Shaping a minibinder against a YcaO domain-containing protein

A protein surface that mixes hydrocarbon side chains, acidic groups and glycine-rich loops poses a chemical problem: a partner must cover the greasy parts without stranding polar atoms away from water. The site considered here, on a YcaO domain-containing protein from Streptomycetaceae, was such a surface. All structures and effects on binding were computed, and none was tested experimentally.

Target sequence: MTIDAYLGTIDRLRRREFPAVPGRSAMVESGPGFHIAGLRIGQELGDADPAEVAEAAEEFEAELTALATALSLRWGEPRTIDLAGPLERTARGLPVRPPLDTLCGYVPWMHGWRVPGRWIGVGVGQGGPGLPFQLLAAVGEAG

Starting binder sequence: MIEQARFLIEFLKNASGAAIERLIFNLVRALLLLSKDDSDEAKEVKKEIFEEFKKVSDEIKNNEKLREFLEYISDNSDDDDFKKAIAEILK

Backbone model:
């Protein structure tokens, strides 16, 4: 049920044209060459103890694994999209291509696939201590 | 998770400035996710993380949330070497 909903969202974003200017709806941020979707947003963790945070992280990681497994049946083995490099570039004030400039602030890595004309990524992000975990999908232009 | 942690370790070794705190935070998340993995490969990655954390201990020990997470990991570990490493990071 939940995985099927995520797959539907990703498939819709994969086919959707990229807008000429950045915009945001409730769960989707889009711009030239990208879409980012919040597939699931967790609870606030500001008052959570470490055990509660670990439990939430495990839950989101299990969902990511299930989603990546389902996507792999369609598109084959994913590769790791490393976002630590883009993070370091941003910290140095160097340019990073959207959506990596946004994603690197809260997603350390994603499972990635190439499809015709585009790349697709899924990962678990968190904006900072106390903020919710998020299961995310991203679509970008392929080179 | 082990592959992803290895990427983060390599970047932390060479990181400077504002990226250090985020990389530490992401590696603490990896430690939490690896907490029940007792494989030799997981133990080696955890050891590598702790060795790098010793080098950036000022960024960790003065961050209340990072301190809490590492104390949680230490309290829930049966590995005396991990407990000692965390104590050194936080002293």
């Amino acid at each position: 049920m939940t995985i099927d909903a995520y797959l539907g969202t990703i498939d819709r974003l994969r086919r959707r044209e990229f807008p000429a200017v950045p915009g945001r709806s409730a769960m989707v941020e889009s711009g030239p060459g990208f879409h980012i979707a919040g597939l699931r947003i967790g609870q606030e963790l500001g008052d959570a103890d470490p055990a509660e945070v670990a439990e939430a992280a495990e839950e989101f990681e299990a969902e990511l694994t299930a989603l990546a497994t389902a996507l792999s049946l369609r598109w084959g083995e994913p590769r790791t999209i490393d976002l630590a490099g883009p993070l370091e570039r941003t910290a140095r004030g160097l340019p990073v291509r959207p959506p990596l400039d946004t994603l690197c602030g809260y997603v350390p890595w994603m499972h990635g696939w190439r499809v015709p004309g585009r790349w697709i990524g899924v990962g678990v992000g968190q904006g900072g201590p106390g903020l919710p975990f998020q299961l995310l999908a991203a679509v970008g232009e392929a080179g | 998770m082990i592959e992803q942690a290895r990427f983060l370790i390599e970047f932390l070794k060479n990181a400077s400035g504002a990226a250090i705190e985020r990389l530490i935070f992401n590696l603490v998340r990896a430690l939490l996710l690896l907490s029940k993995d007792d494989s030799d490969e997981a133990k080696e990655v955890k050891k590598e993380i702790f060795e790098e954390f010793k080098k950036v201990s000022d960024e960790i020990k003065n961050n209340e949330k990072l301190r809490e997470f590492l104390e949680y990991i230490s309290d829930n570990s049966d590995d005396d070497d991990f407990k000692k490493a965390i104590a050194e990071i936080l002293k």

The 91-residue helical binder began without a reliably modeled position on the target. Each mutant was made from, and compared with, the best design up to that point, called the current lead. Substitutions always refer to the binder.

Mutant 1 combined F25→Y and R29→I in helix 2 with K65→E in helix 4, and it outperformed the starting design in silico. A defined pose appeared, with Y25 hydrogen-bonding to target Q126 and resting against that residue and target P129. I29 only grazed target V53, and E65 target P129 and G130. Tyrosine, a flat ring with a polar tip, plausibly suited this loop, although its share of the gain was not isolated. This became the current lead.

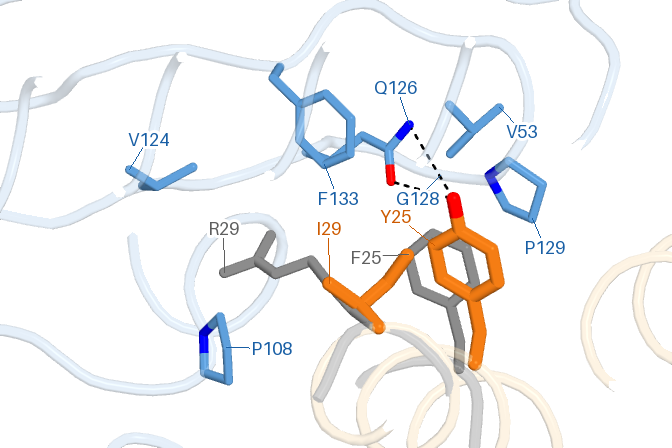
F25→Y and R29→I near target V53, Q126, P129 and F133, with old side chains gray, new ones orange and target residues blue. In every panel, a dashed line is a polar contact in that particular model; the discussion ignores those that don't recur across predictions.

Mutant 2, with Y25→F and N62→D, ranked far worse and lost the defined pose. N62, in helix 3, had made no lasting target contact, so the likelier cause was removal of the hydroxyl that Y25 could offer to target Q126.

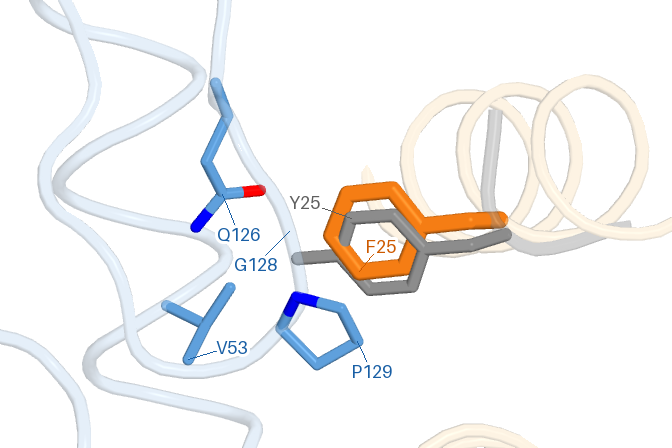
Y25→F beside target V53, Q126, G128 and P129.

Mutant 3 carried L23→D, Y25→V and E65→I and underperformed heavily, again without a dependable pose. Valine had neither the ring nor the hydroxyl that Y25 presented to target Q126 and P129. L23 in helix 2 and E65 had made little or no contact, but their replacements could also have contributed.

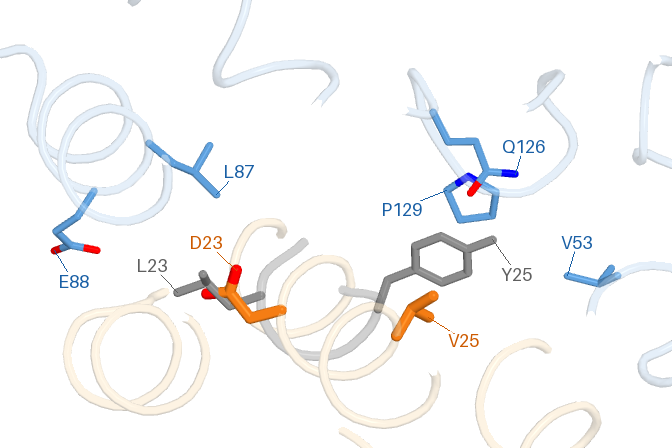
Y25→V and L23→D laid onto the lead's pose, near target L87, E88, Q126 and P129.

Mutant 4 made the single substitution F7→N in helix 1 and ranked far better. The phenylalanine had merely brushed target D82, and the asparagine brushed target T80, while binder L32 gained contact with target A54. These light contacts hardly explained so large a gain, though a small amide may have suited this polar strand better than a bulky ring. N7 was carried forward.

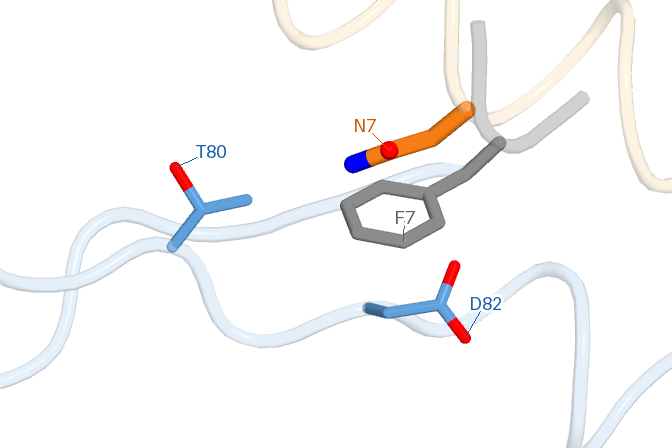
F7→N next to target T80 and D82.

Mutant 5 changed E3→V and Q4→L, also in helix 1, and ranked far worse, with no reliable pose. Q4 had hydrogen-bonded to target T80 and lain against target W109, while E3 had just reached target T80. Hydrocarbon side chains could not form such a bond, suggesting that this end of the helix needed some polarity.

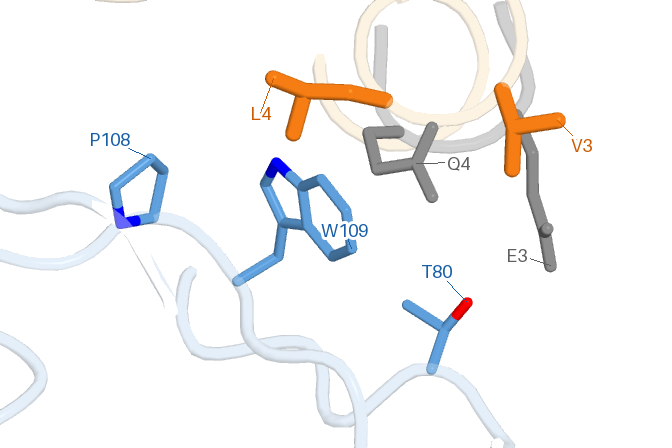
Q4→L and E3→V near target T80, P108 and W109.

In mutant 6, the loop substitution A15→S accompanied R22→F in helix 2, and the pair underperformed the current lead. Position 15 kept its faint contact with target E88. Phenylalanine preserved the contact of R22 with target L87 and added target P108, but gave up a hydrogen bond to the backbone of target G105. Extra hydrophobic contact evidently did not guarantee a gain.

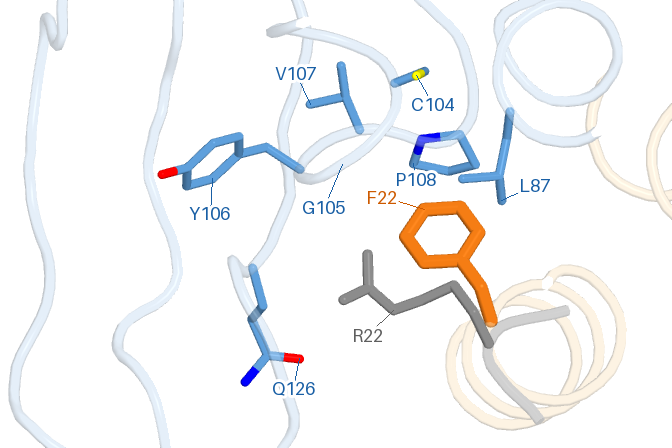
R22→F among target L87, G105, P108 and Q126.

Mutant 7 paired N14→G, at the end of helix 1, with F69→L in helix 4, and ranked better. Leucine covered target P50 and V53 as phenylalanine had, and glycine lay lightly against target R92 as well as E88. Binder N7 now hydrogen-bonded to target D82, perhaps reflecting a subtle reseating of helix 1. Both substitutions entered the current lead.

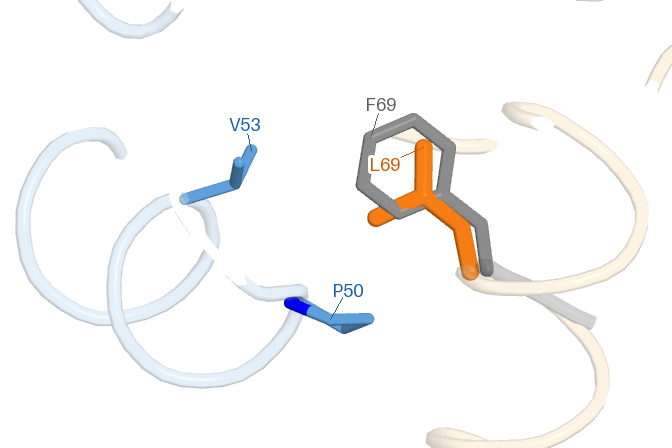
F69→L against target P50 and V53.

Mutant 8, with F11→A in helix 1 and R22→I, ranked about level with the current lead and was not kept. F11 had spanned target D82, A84 and G85, whereas alanine reached only A84. Isoleucine still met target L87 but lacked the arginine's hydrogen bonds to the backbone of target G105, Q126 and G127. Binder N7 also lost its bond to target D82, though it stayed in contact. New contacts, from binder E3 to target T80 and binder L8 to target A84, may have compensated, so none of the lost bonds appeared indispensable.

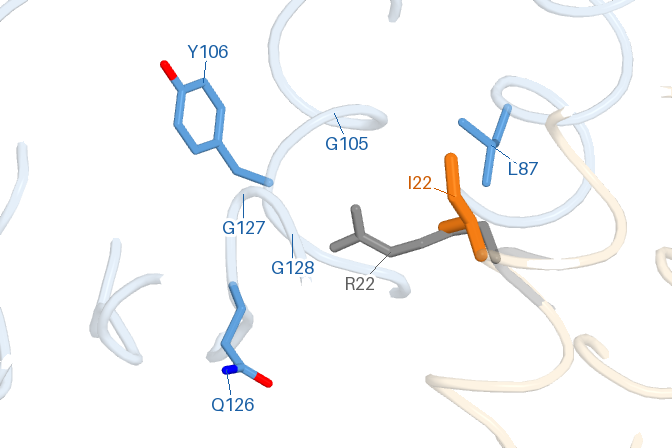
R22→I near target L87, G105, Q126 and G127.

Mutant 9 introduced Y25→P and E65→D and underperformed by a wide margin. Both positions let go of target P129, and the hydrogen bond from position 25 to target Q126 vanished. Proline, lacking a backbone NH, may also have distorted helix 2. Binder F11 and S16 gained contacts with target E88, but N7 and F11 lost theirs with target D82.

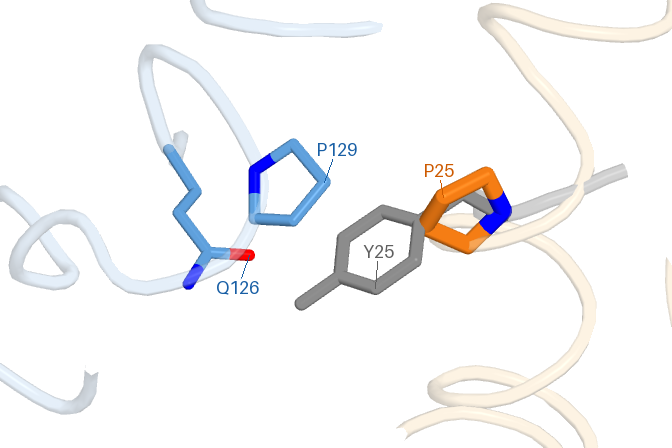
Y25→P beside target Q126 and P129.

Mutant 10, carrying L23→I and N26→S in helix 2, ranked worse. Serine stayed against target P108, as asparagine had. L23 had skimmed target A84 and L87, while isoleucine skimmed only L87. Binder Q4 gained a hydrogen bond to target T80 as N7 lost its bond to target D82. These small shifts offered no clear cause.

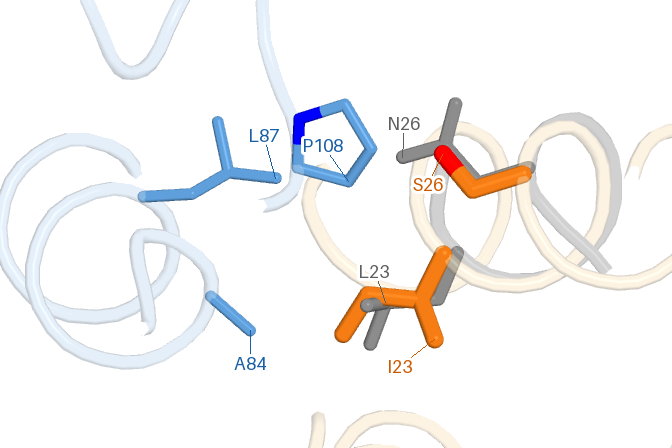
N26→S and L23→I near target A84, L87 and P108.

Mutant 11 brought together L23→F and L32→M in helix 2 and Y72→F in helix 4, and ranked far worse. F23 pressed more firmly on target A84, M32 remained on target A54, and F72 covered target P50, A51 and A54 just as the tyrosine had. Binder N7 lost its bond to target D82, but the contacts left the size of the drop unexplained.

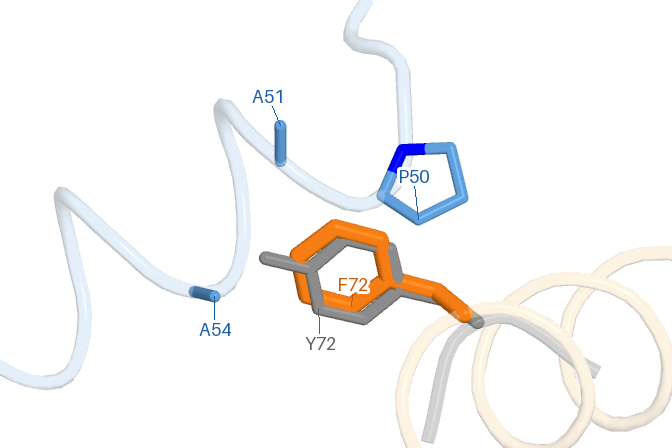
Y72→F over target P50, A51 and A54.

With G17→P at the start of helix 2 and R67→Q in helix 4, mutant 12 outperformed the current lead. Neither position held a contact with the target before or after. Nearby, however, binder S16 formed backbone and side-chain hydrogen bonds to target E88, and binder A18 settled against target A91. Proline is often favorable at a helix's beginning and may have steadied the preceding loop, though Q67 could also have helped. Both were carried forward.

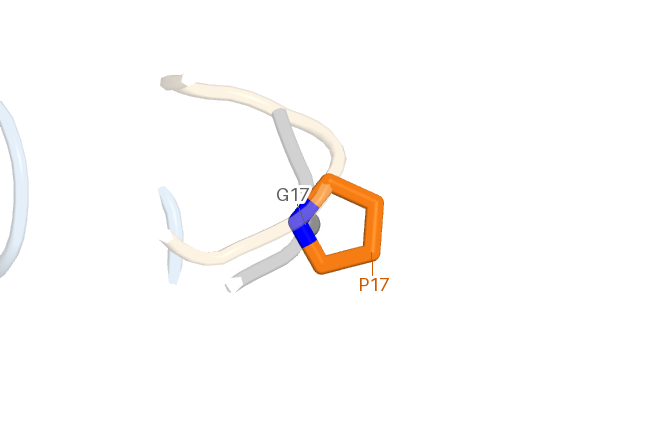
G17→P, with no target residue close enough to be drawn.

Mutant 13 changed only K91→S and left the ranking essentially unchanged. Neither side chain at the binder's C-terminus engaged the target, and the lead kept its lysine.

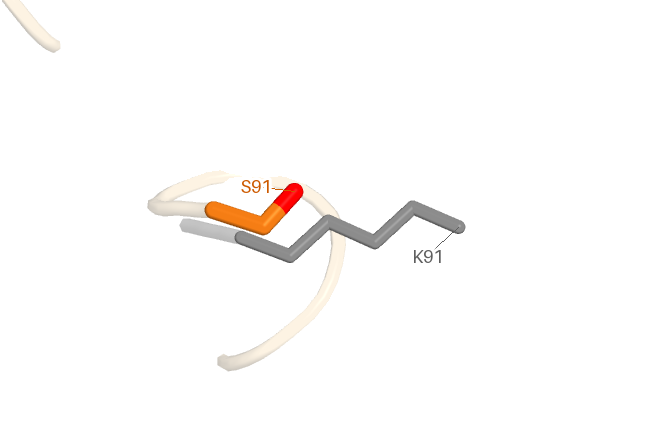
K91→S, with no target residue within drawing range.

Mutant 14, with L23→A and L69→M, underperformed in silico. L23 had by now been resting on target L87, which alanine failed to reach. Methionine held target V53 but released P50. Binder L8 also left target P108, and N7 and F11 lost contacts with target D82, although F11 gained target L87. Thinner coverage of the hydrophobic patches was a reasonable explanation.

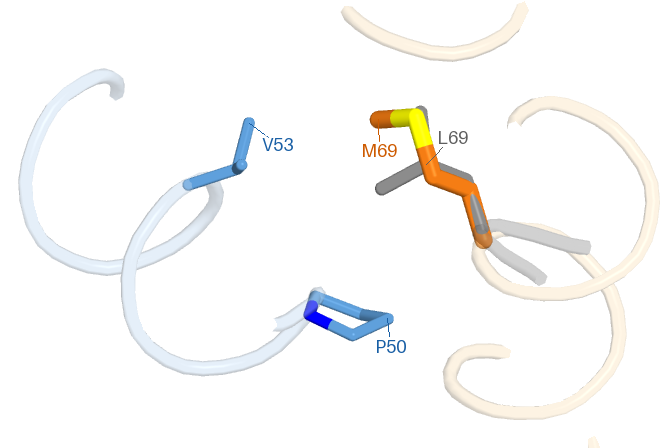
L69→M near target P50 and V53.

Mutant 15 combined I2→L in helix 1 with N26→R and ranked far worse. Position 2 stayed clear of the target. Arginine kept the asparagine's contact with target P108 and added a hydrogen bond to the backbone of target C104, while binder R22 lost its bond to the backbone of target Q126. Two long, positive side chains a helical turn apart may have interfered with each other.

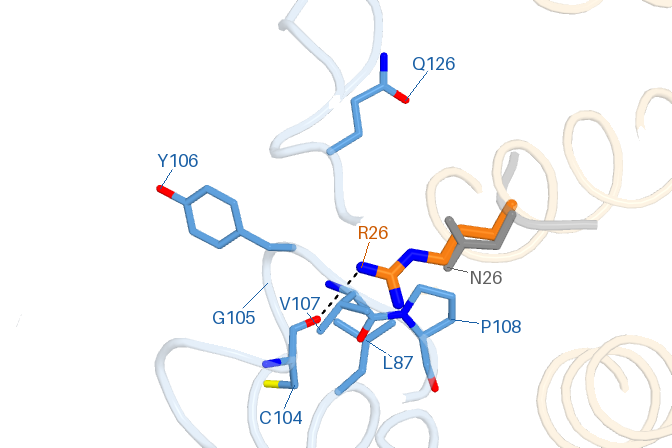
N26→R near target C104, G105, P108 and Q126.

Mutant 16 carried A18→G and L32→V in helix 2 and D40→P in helix 3, and performed about as well as the current lead, without replacing it. Valine still reached target A54, glycine loosened the contact with target A91, and position 40 stayed off the interface. Gains between binder M1, Q4 and A19 and target W109, T80 and L87, respectively, may have offset any cost.

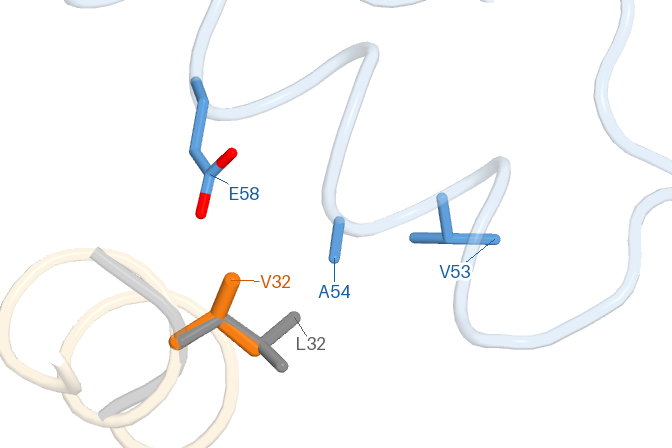
L32→V near target V53, A54 and E58.

Mutant 17 joined N26→R to L66→F in helix 4 and underperformed severely. N26 had sat against target P108 and L66 had made no lasting contact. The mutant could not be placed reliably, so its contacts gave no explanation.

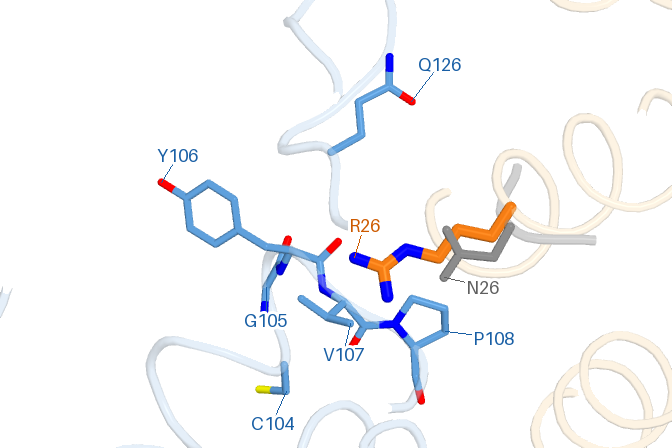
N26→R alongside target C104, G105, Y106, V107 and P108.

For mutant 18, N26→R came with I9→L in helix 1 and E52→V in helix 3, and the ranking was far worse. Positions 9 and 52 remained out of contact. R26 again lay on target P108 and bonded to the backbone of target C104. Some contacts were gained elsewhere, but binder R22 lost its bond to target Q126 and binder L8 left target P108.

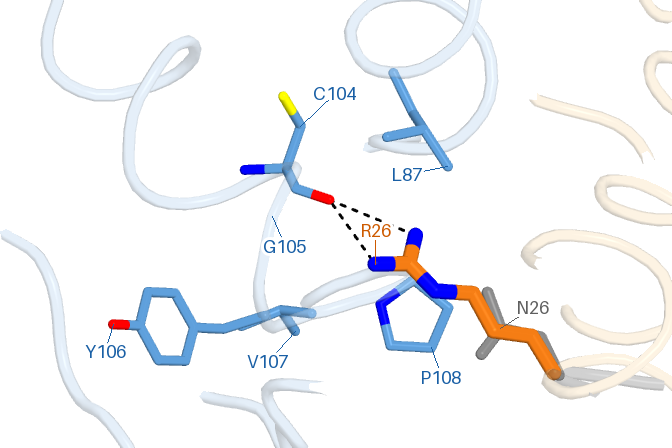
N26→R near target L87, C104, V107 and P108.

Mutant 19, with E21→D in helix 2 and N26→R, ranked far worse. Position 21 never engaged the target. R26 bonded to the backbone of target C104, G105 and V107, yet binder S16 lost a bond to target E88 and R22 its bond to target Q126. Large losses with four different sets of companions implicated R26. Since mutant 8 had tolerated losing the R22 bonds, crowding or an unfavorably placed charge seemed likelier than one missing bond.

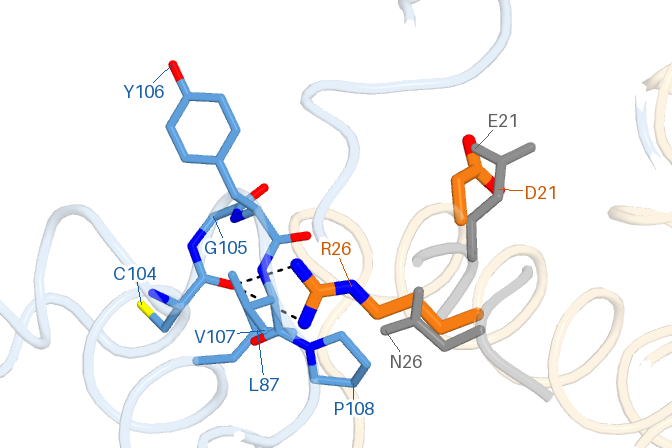
N26→R and E21→D near target L87, C104, G105, V107 and P108.

The best design overall was mutant 12, which ranked far better than the start and had a confidently predicted interface. It carried F7→N, N14→G, G17→P, F25→Y, R29→I, K65→E, R67→Q and F69→L.

Final binder sequence: MIEQARNLIEFLKGASPAAIERLIYNLVIALLLLSKDDSDEAKEVKKEIFEEFKKVSDEIKNNEELQELLEYISDNSDDDDFKKAIAEILK

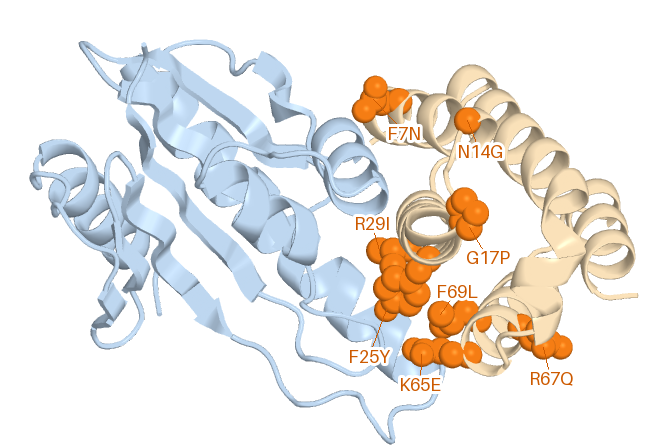
The final complex, with the target pale blue, the binder pale orange and side chains that differ from the start as orange spheres.

The predictions favored polar residues on binder helix 1 facing the target's strands: Q4 by target W109 and, most clearly, asparagine rather than phenylalanine at position 7, by target D82. On helix 2 they favored Y25, with its ring on target P129 and a hydrogen bond to target Q126, and a compact N26 on target P108. Binder S16 bonded to target E88, possibly helped by P17.

Elsewhere the modeled interface was largely hydrophobic. Binder L23 lay on target L87, I29 on target F133, and L32, L69 and Y72 on the target helix bearing P50, V53 and A54, with binder L33 farther along it. Binder F11, R22 and L32 tolerated smaller hydrophobic replacements in combination. The predictions argued against arginine at position 26 and, less cleanly because substitutions came together, against replacing Y25 or L23 or making both positions 3 and 4 hydrophobic. Added hydrogen bonds did not by themselves improve predicted binding.